The target is an HTH cro/C1-type domain-containing protein from Actinomycetota, and the sequence used here may be just one domain of it. Its binding site is a largely helical surface where a tyrosine and small nonpolar side chains lie among charged and polar ones.

Target sequence: MPKAIIRKPSESTMKRDVKNMRAVLAERLYDLRSANEFSQAFLAELAGVDRKTINRIENGHFSPALDTIVRLSVALGIAPSDLLKK

Starting design, a 91-residue minibinder: MSLYEKLKEGWDNQPSPLGRADRVFEILKEEGEEAAIEAIRLVYERYGPADEAALEIFAARVVRRVEEAGLDPEVLREAAREALRELEEAQ

Folding the sequences together gives this model.
């Protein structure tokens, strides 16, 4: 039986997938924040994070730590997974 | 309100590429396709070519809003591509 070919993800594939996840997070965060009529500053205060963090996420510039994802989800009243799905 | 003022309102109050895309969609509905194309060009000039991530989020959002409205997004998708090409050539 021939051995299966094991391939590692390329650096370009990893960069693409990270970029795509940042875009999903940006759109979800914006939509959920806007649905609650929260400013970036108010959501940051509620979640206990820096306002610049919210802005960086919504501009696609930032991969937040898991703790930040949890803080935002609690502030928005949703499961953390809802921030990471379309 | 002028096209520029509609876009500026989005920048000053909600500085997010998603909010800017939603503003372009409002312009499409209120003023038509040619106005929306010009609005896209202005957004690209404001961001500049270095902010590729925000521009990609912006363009994808515009397309999504047009598709959700049951409209064909291809004219605005091409406008975003052309706006990016124009920025890159101007460097």
């Amino acid at each position: 039986m021939p051995k299966a070919i094991i391939r590692k993800p390329s650096e370009s594939t990893m960069k693409r997938d990270v970029k795509n996840m940042r875009a999903v997070l940006a759109e979800r965060l914006y939509d959920l924040r806007s649905a609650n009529e929260f400013s970036q500053a108010f959501l940051a205060e509620l979640a206990g994070v820096d306002r610049k963090t919210i802005n960086r996420i919504e501009n696609g510039h930032f991969s937040p730590a898991l703790d930040t994802i949890v803080r935002l989800s609690v502030a928005l009243g949703i499961a953390p997974s809802d921030l990471l799905k379309k | 309100m002028s096209l520029y003022e509609k876009l500026k309102e989005g920048w000053d109050n909600q500085p997010s590429p998603l909010g800017r895309a939603d503003r372009v969609f409002e312009i499409l509905k209120e003023e038509g396709e040619e106005a929306a194309i010009e609005a896209i060009r202005l957004v690209y000039e404001r961001y500049g070519p270095a902010d590729e991530a925000a521009l990609e989020i912006f363009a994808a959002r515009v397309v999504r809003r047009v598709e959700e409205a049951g409209l064909d997004p291809e004219v605005l998708r091409e406008a975003a591509r052309e706006a990016l090409r124009e920025l890159e050539e101007a460097q």

Every structure and binding effect described here is computed, and nothing has been measured.

At the start, binder loop residue S16 rests on target E58, and loop residue D51 hydrogen-bonds to target H61. In binder helix 2, P17 lies against target E58 and N59, and L18 against target A26, E27 and Y30. Helix 4 sets I57 on target A23 and forms salt bridges from E56 to target K19, R61 to target E27 and D31, and R64 to target E27. Each mutant is made from and compared with the current lead, initially this design.

Q: What does R61G, in binder helix 4, do?

A: The mutant ranks about the same, so the lead stays. Glycine gives up the arginine's salt bridges and its packing on target Y30, and binder L18 leaves target A26. However, binder R64 picks up target D31 and binder S16 hydrogen-bonds to target E58, which may compensate.

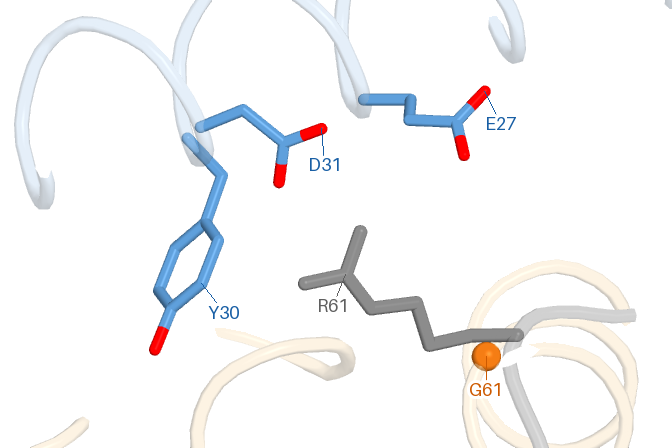
R61G is shown near target E27, Y30 and D31, with the old side chain gray, the new one orange and target residues blue. Throughout, dashed lines are the polar contacts of just the one model drawn; the text goes by what most predictions agree on, which may be fewer bonds.

Q: How does P15N+A53Y+I57K, spanning a loop and helix 4, fare?

A: It ranks far worse, with no reliable binding pose. Binder P15 and A53 only grazed the target, whereas I57 packed on target A23. Lysine may suit that nonpolar spot poorly, or tyrosine may crowd the surface around target N59, but the edits cannot be separated.

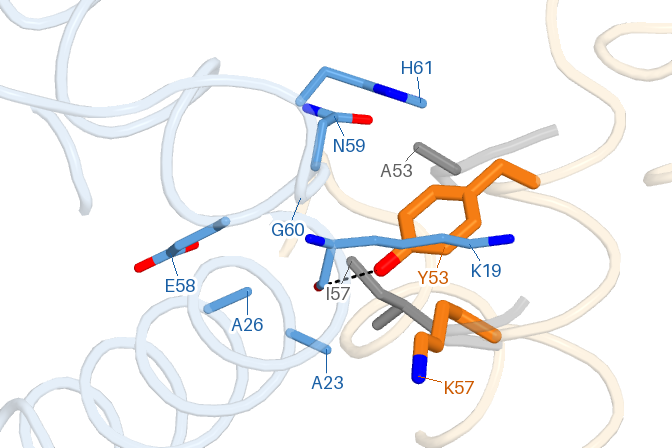
A53Y and I57K are shown with target K19, A23, A26 and E58 through H61.

Q: What about D22N+R61Y, in helices 2 and 4?

A: A large drop in affinity is expected, and the pose becomes uncertain. Binder D22 only brushed target Y30. Since glycine was tolerated at binder position 61, lost salt bridges alone seem an insufficient explanation; the tyrosine's bulk or D22N may be responsible.

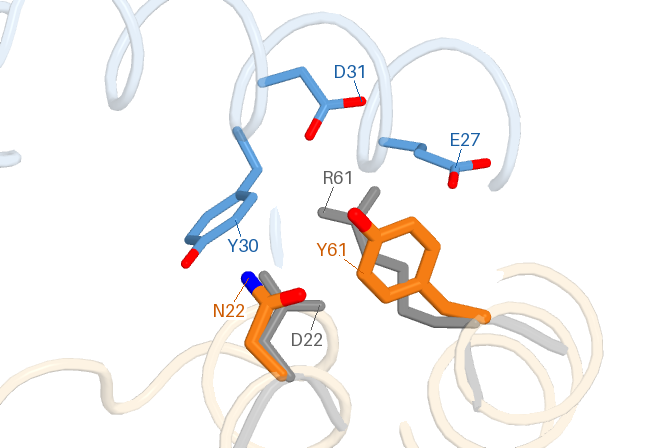
R61Y and D22N are laid onto the earlier pose beside target E27, Y30 and D31.

Q: What happens with L18W in helix 2?

A: This mutant ranks far worse. Leucine fitted against target A26, E27 and Y30, while tryptophan yields no dependable pose. Its large, rigid rings probably need more room than this patch offers.

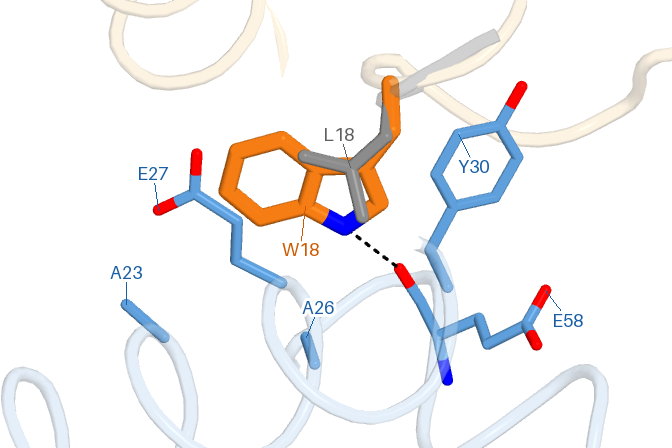
L18W is shown with target A23, A26, E27, Y30 and E58.

Q: And E56P+I57L+R61Q, all in helix 4?

A: Predicted affinity falls sharply, and no clear pose emerges. The edits remove the charges that paired with target K19, E27 and D31 and reshape the side chain on target A23. Proline may also distort the helix, though no single edit can be blamed.

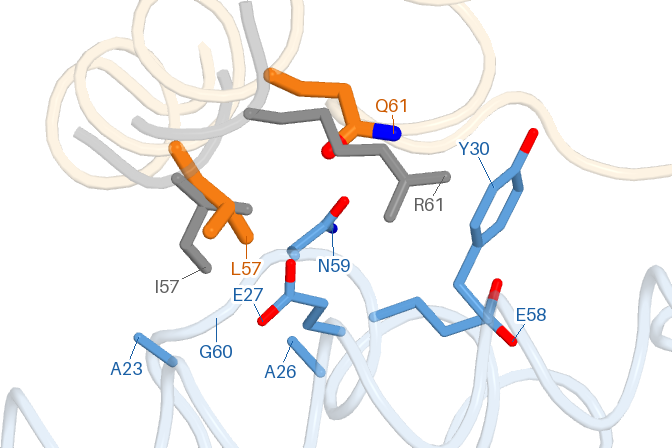
I57L and R61Q are shown with target A23, A26, E27, Y30 and E58 through G60.

Q: How does L18F in helix 2 compare?

A: It ranks worse than the current lead. Leucine's packing on target A26, E27 and Y30 again gives way to an uncertain pose. The penalty is milder than with tryptophan, consistent with limited space.

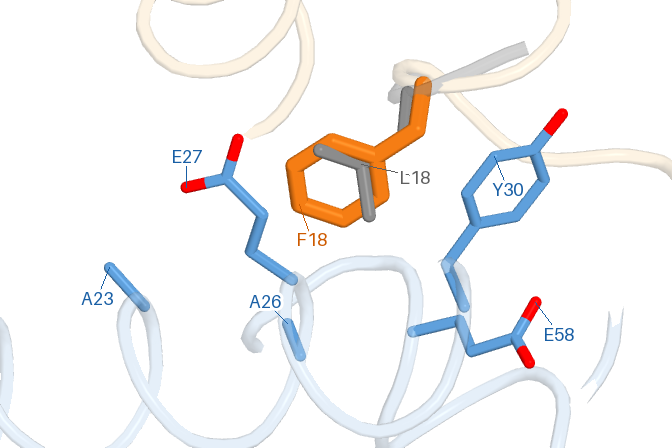
L18F is shown with target A23, A26, E27, Y30 and E58.

Q: What does the loop edit S16K bring?

A: It is expected to reduce affinity greatly, leaving no trustworthy pose. Serine sat against target E58, so lysine might seem a natural partner for that acid. The result suggests that a close fit matters more here than opposite charge.

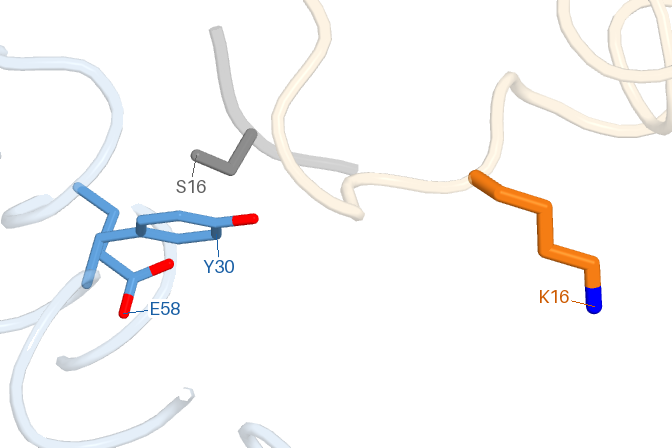
S16K is laid onto the earlier pose near target Y30 and E58.

Q: What comes of W11K+G19A, in the same loop and helix 2?

A: The pair ranks better and becomes the current lead. Binder W11 had no stable contact, but K11 lies on target E37 and S39. Binder A19 packs on target Y30, which glycine only skimmed, and alanine generally steadies helices. The unedited binder D12 also gains a salt bridge to target R33, plus packing on target Q40 and a hydrogen bond to its backbone. Either edit, or both, could account for the gain.

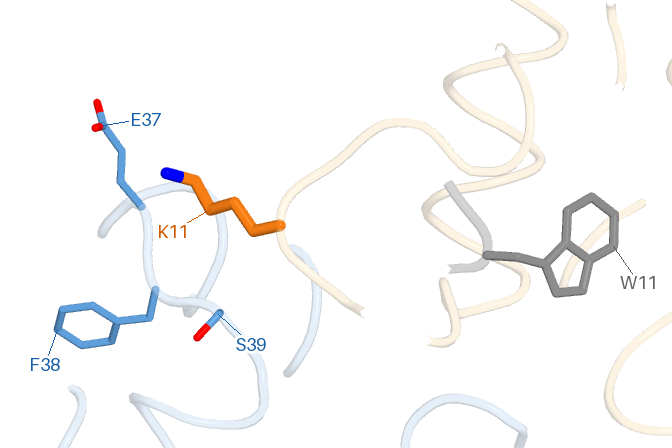
W11K is shown near target E37, F38 and S39, with the old binder laid onto the new pose.

Q: What is the effect of L18P in helix 2?

A: It is expected to enhance affinity and is carried forward. Proline keeps only the packing on target Y30, and binder D22 loses a hydrogen bond to that tyrosine. Meanwhile binder S16 hydrogen-bonds to target E58 and binder D51 packs on target H61. Proline is compact and suits a helix's first turn, so it may let neighboring residues settle closer.

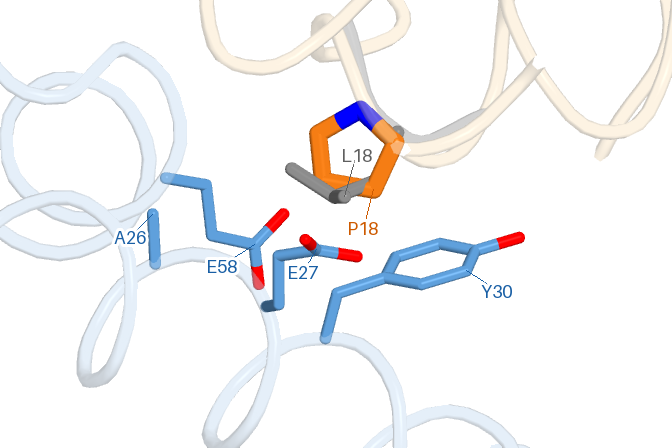
L18P is shown with target A26, E27, Y30 and E58.

Q: How about A19D, next door in helix 2?

A: The mutant ranks far worse. Aspartate still lies on target Y30, and the only loss is binder K11's packing on target S39, so the contacts explain little. Pressing a charge against an aromatic ring, on a helix bearing target E27 and D31, is plausibly costly.

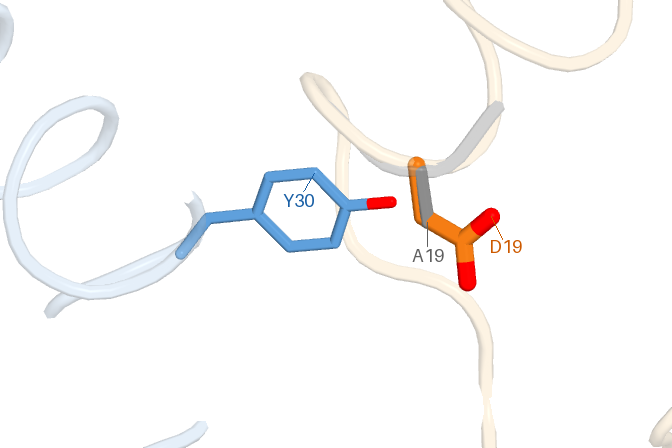
A19D is shown beside target Y30.

Q: Where does P17A+R20Y+A53D, in helices 2 and 4, land?

A: It ranks better, and all three edits enter the current lead. Binder P17 packed on target N59, whereas A17 hydrogen-bonds to it through the backbone, which now has the NH that proline lacks. Binder position 20 has no lasting contact before or after, and D53 only grazes the target, now including the basic K19 and R22. New hydrogen bonds join binder D12 and the Q14 backbone to target Q40, and binder Y47 to target N59. The credit cannot be divided.

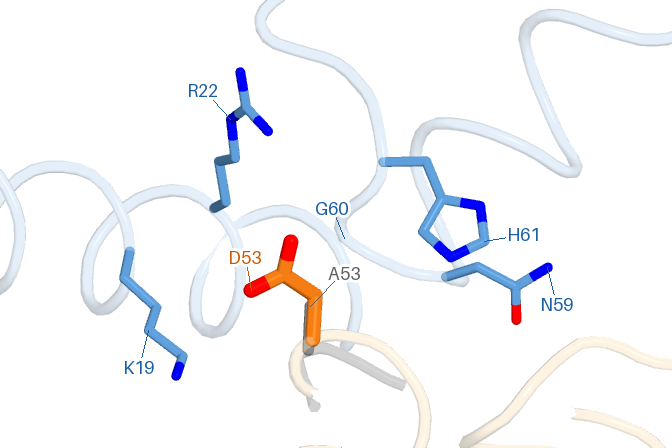
A53D is shown with target K19, R22, N59, G60 and H61.

Q: What follows from D12N+R23M+A54E, across the loop and helices 2 and 4?

A: Affinity is predicted to fall steeply, with no credible pose. Binder D12 held target R33 and Q40, while R23 had no steady partner. Binder A54 lay against target N59, bonded backbone to backbone, where glutamate may not fit. Its share of the loss is unknown.

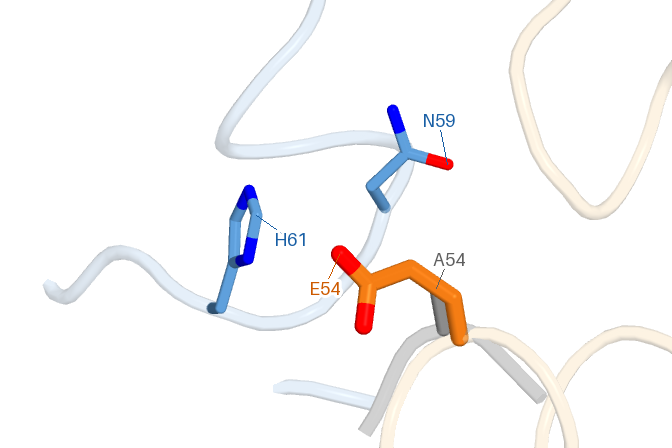
A54E is shown beside target N59 and H61.

Q: And D12N+S16N+R64Y, in the loop and helix 4?

A: This combination ranks far worse. Binder N12 lets go of target R33 and Q40, and Y64 loses arginine's salt bridge to target E27. Binder N16 keeps the hydrogen bond to target E58 but not the packing. The loop also loosens, with binder K11 leaving target S39 and binder Q14 leaving target Q40 and N55.

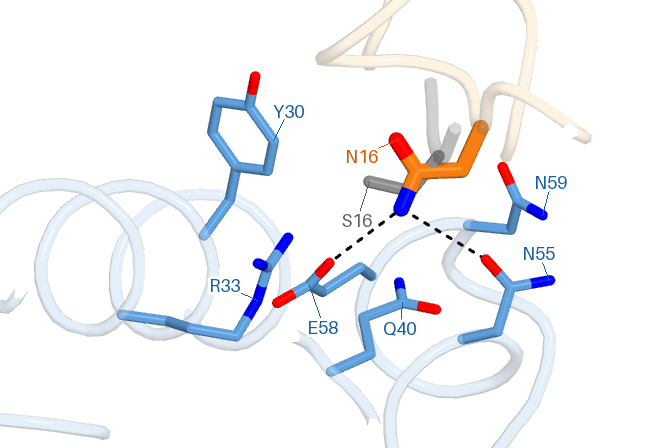
S16N is shown with target Y30, R33, Q40, N55, E58 and N59.

Q: What does the loop edit D12N do alone?

A: It is expected to reduce affinity. Asparagine resembles aspartate in shape but has no charge; it loses target R33 and Q40 and only brushes target R51. Binder K11 slips from target S39 and binder Q14 from target Q40, suggesting that the charge anchors the loop. The drop is smaller than in either triple containing D12N, so their other edits probably added harm.

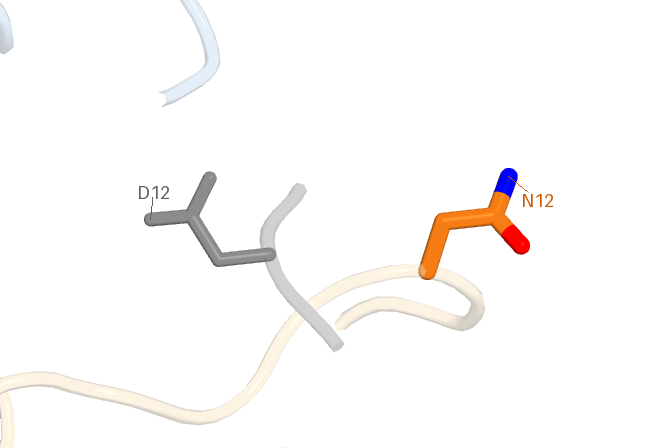
D12N is shown with the old binder laid onto the new pose and no target residue near enough to draw.

Q: How does D53E+E56M in helix 4 turn out?

A: Predicted affinity is essentially unchanged, and the lead stays. The longer binder E53 reaches a salt bridge with target R22 and packs on target K19 and G60. Binder M56 rests on target K19 but loses glutamate's salt bridge to it. Gain and loss may cancel.

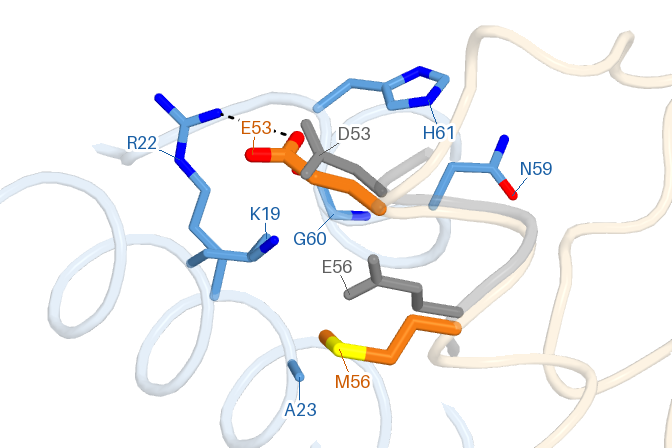
D53E and E56M are shown with target K19, R22, A23, N59, G60 and H61.

Q: What about the loop edit D51I?

A: It ranks worse. Isoleucine still packs on target H61 but cannot make aspartate's hydrogen bond, and binder D12 loses a hydrogen bond to target Q40. The histidine appears to prefer a polar partner.

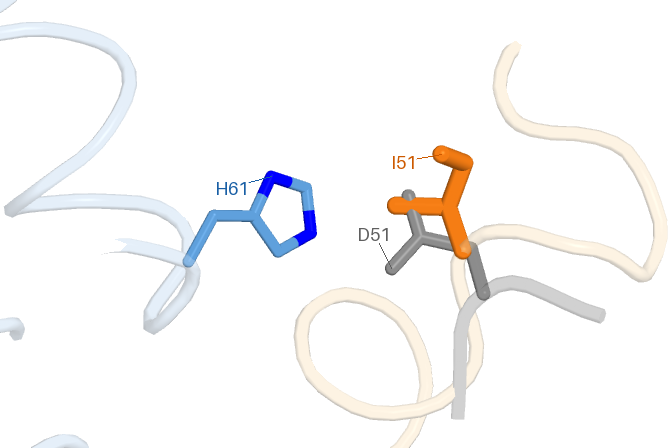
D51I is shown beside target H61.

Q: What happens with D12L+P18Y, in the loop and helix 2?

A: The mutant ranks far worse and has no convincing pose. Leucine cannot reproduce aspartate's bonds to target R33 and Q40, and tyrosine puts an aromatic ring where proline met target Y30. Both echo earlier losses, though neither is isolated here.

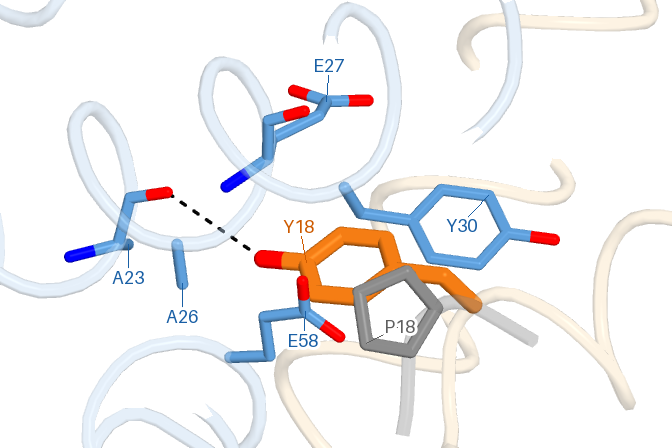
P18Y is shown with target A23, A26, E27, Y30 and E58.

The best design carries W11K+P17A+L18P+G19A+R20Y+A53D. It ranks far better than the start, and its interface is predicted with confidence.

Final sequence: MSLYEKLKEGKDNQPSAPAYADRVFEILKEEGEEAAIEAIRLVYERYGPADEDALEIFAARVVRRVEEAGLDPEVLREAAREALRELEEAQ

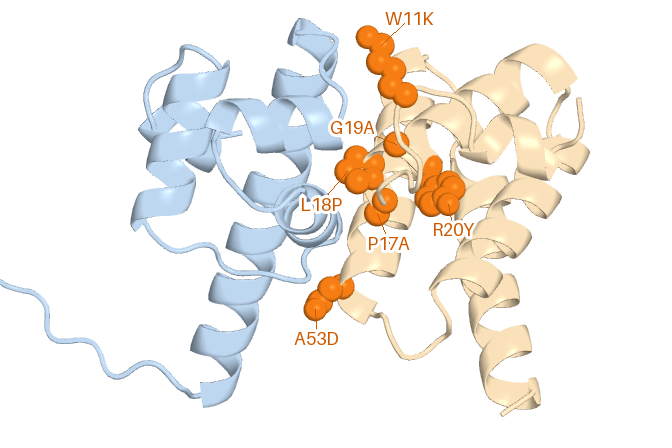
The final complex is shown with the target pale blue, the binder pale orange and side chains that differ from the start as orange spheres.

Against this target, the predictions favor a closely fitted polar loop: binder D12 charged for target R33 and bonded to Q40, binder K11 along target E37 and S39, and a small binder S16 at target E58. They favor compact, uncharged residues on target Y30, as in binder P18 and A19, and a hydrogen-bonding partner for target H61, as in binder D51. In the best model, target N59 is held by binder Y47 and the backbones of binder A17 and A54.

Binder helix 4 supplies nonpolar I57 for target A23, an acid for the target's K19 and arginines for its E27 and D31, although individual salt bridges there seem negotiable. The predictions argue against aromatic rings at binder position 18, lysine at 16, aspartate at 19, isoleucine at 51 and loss of the charge at 12.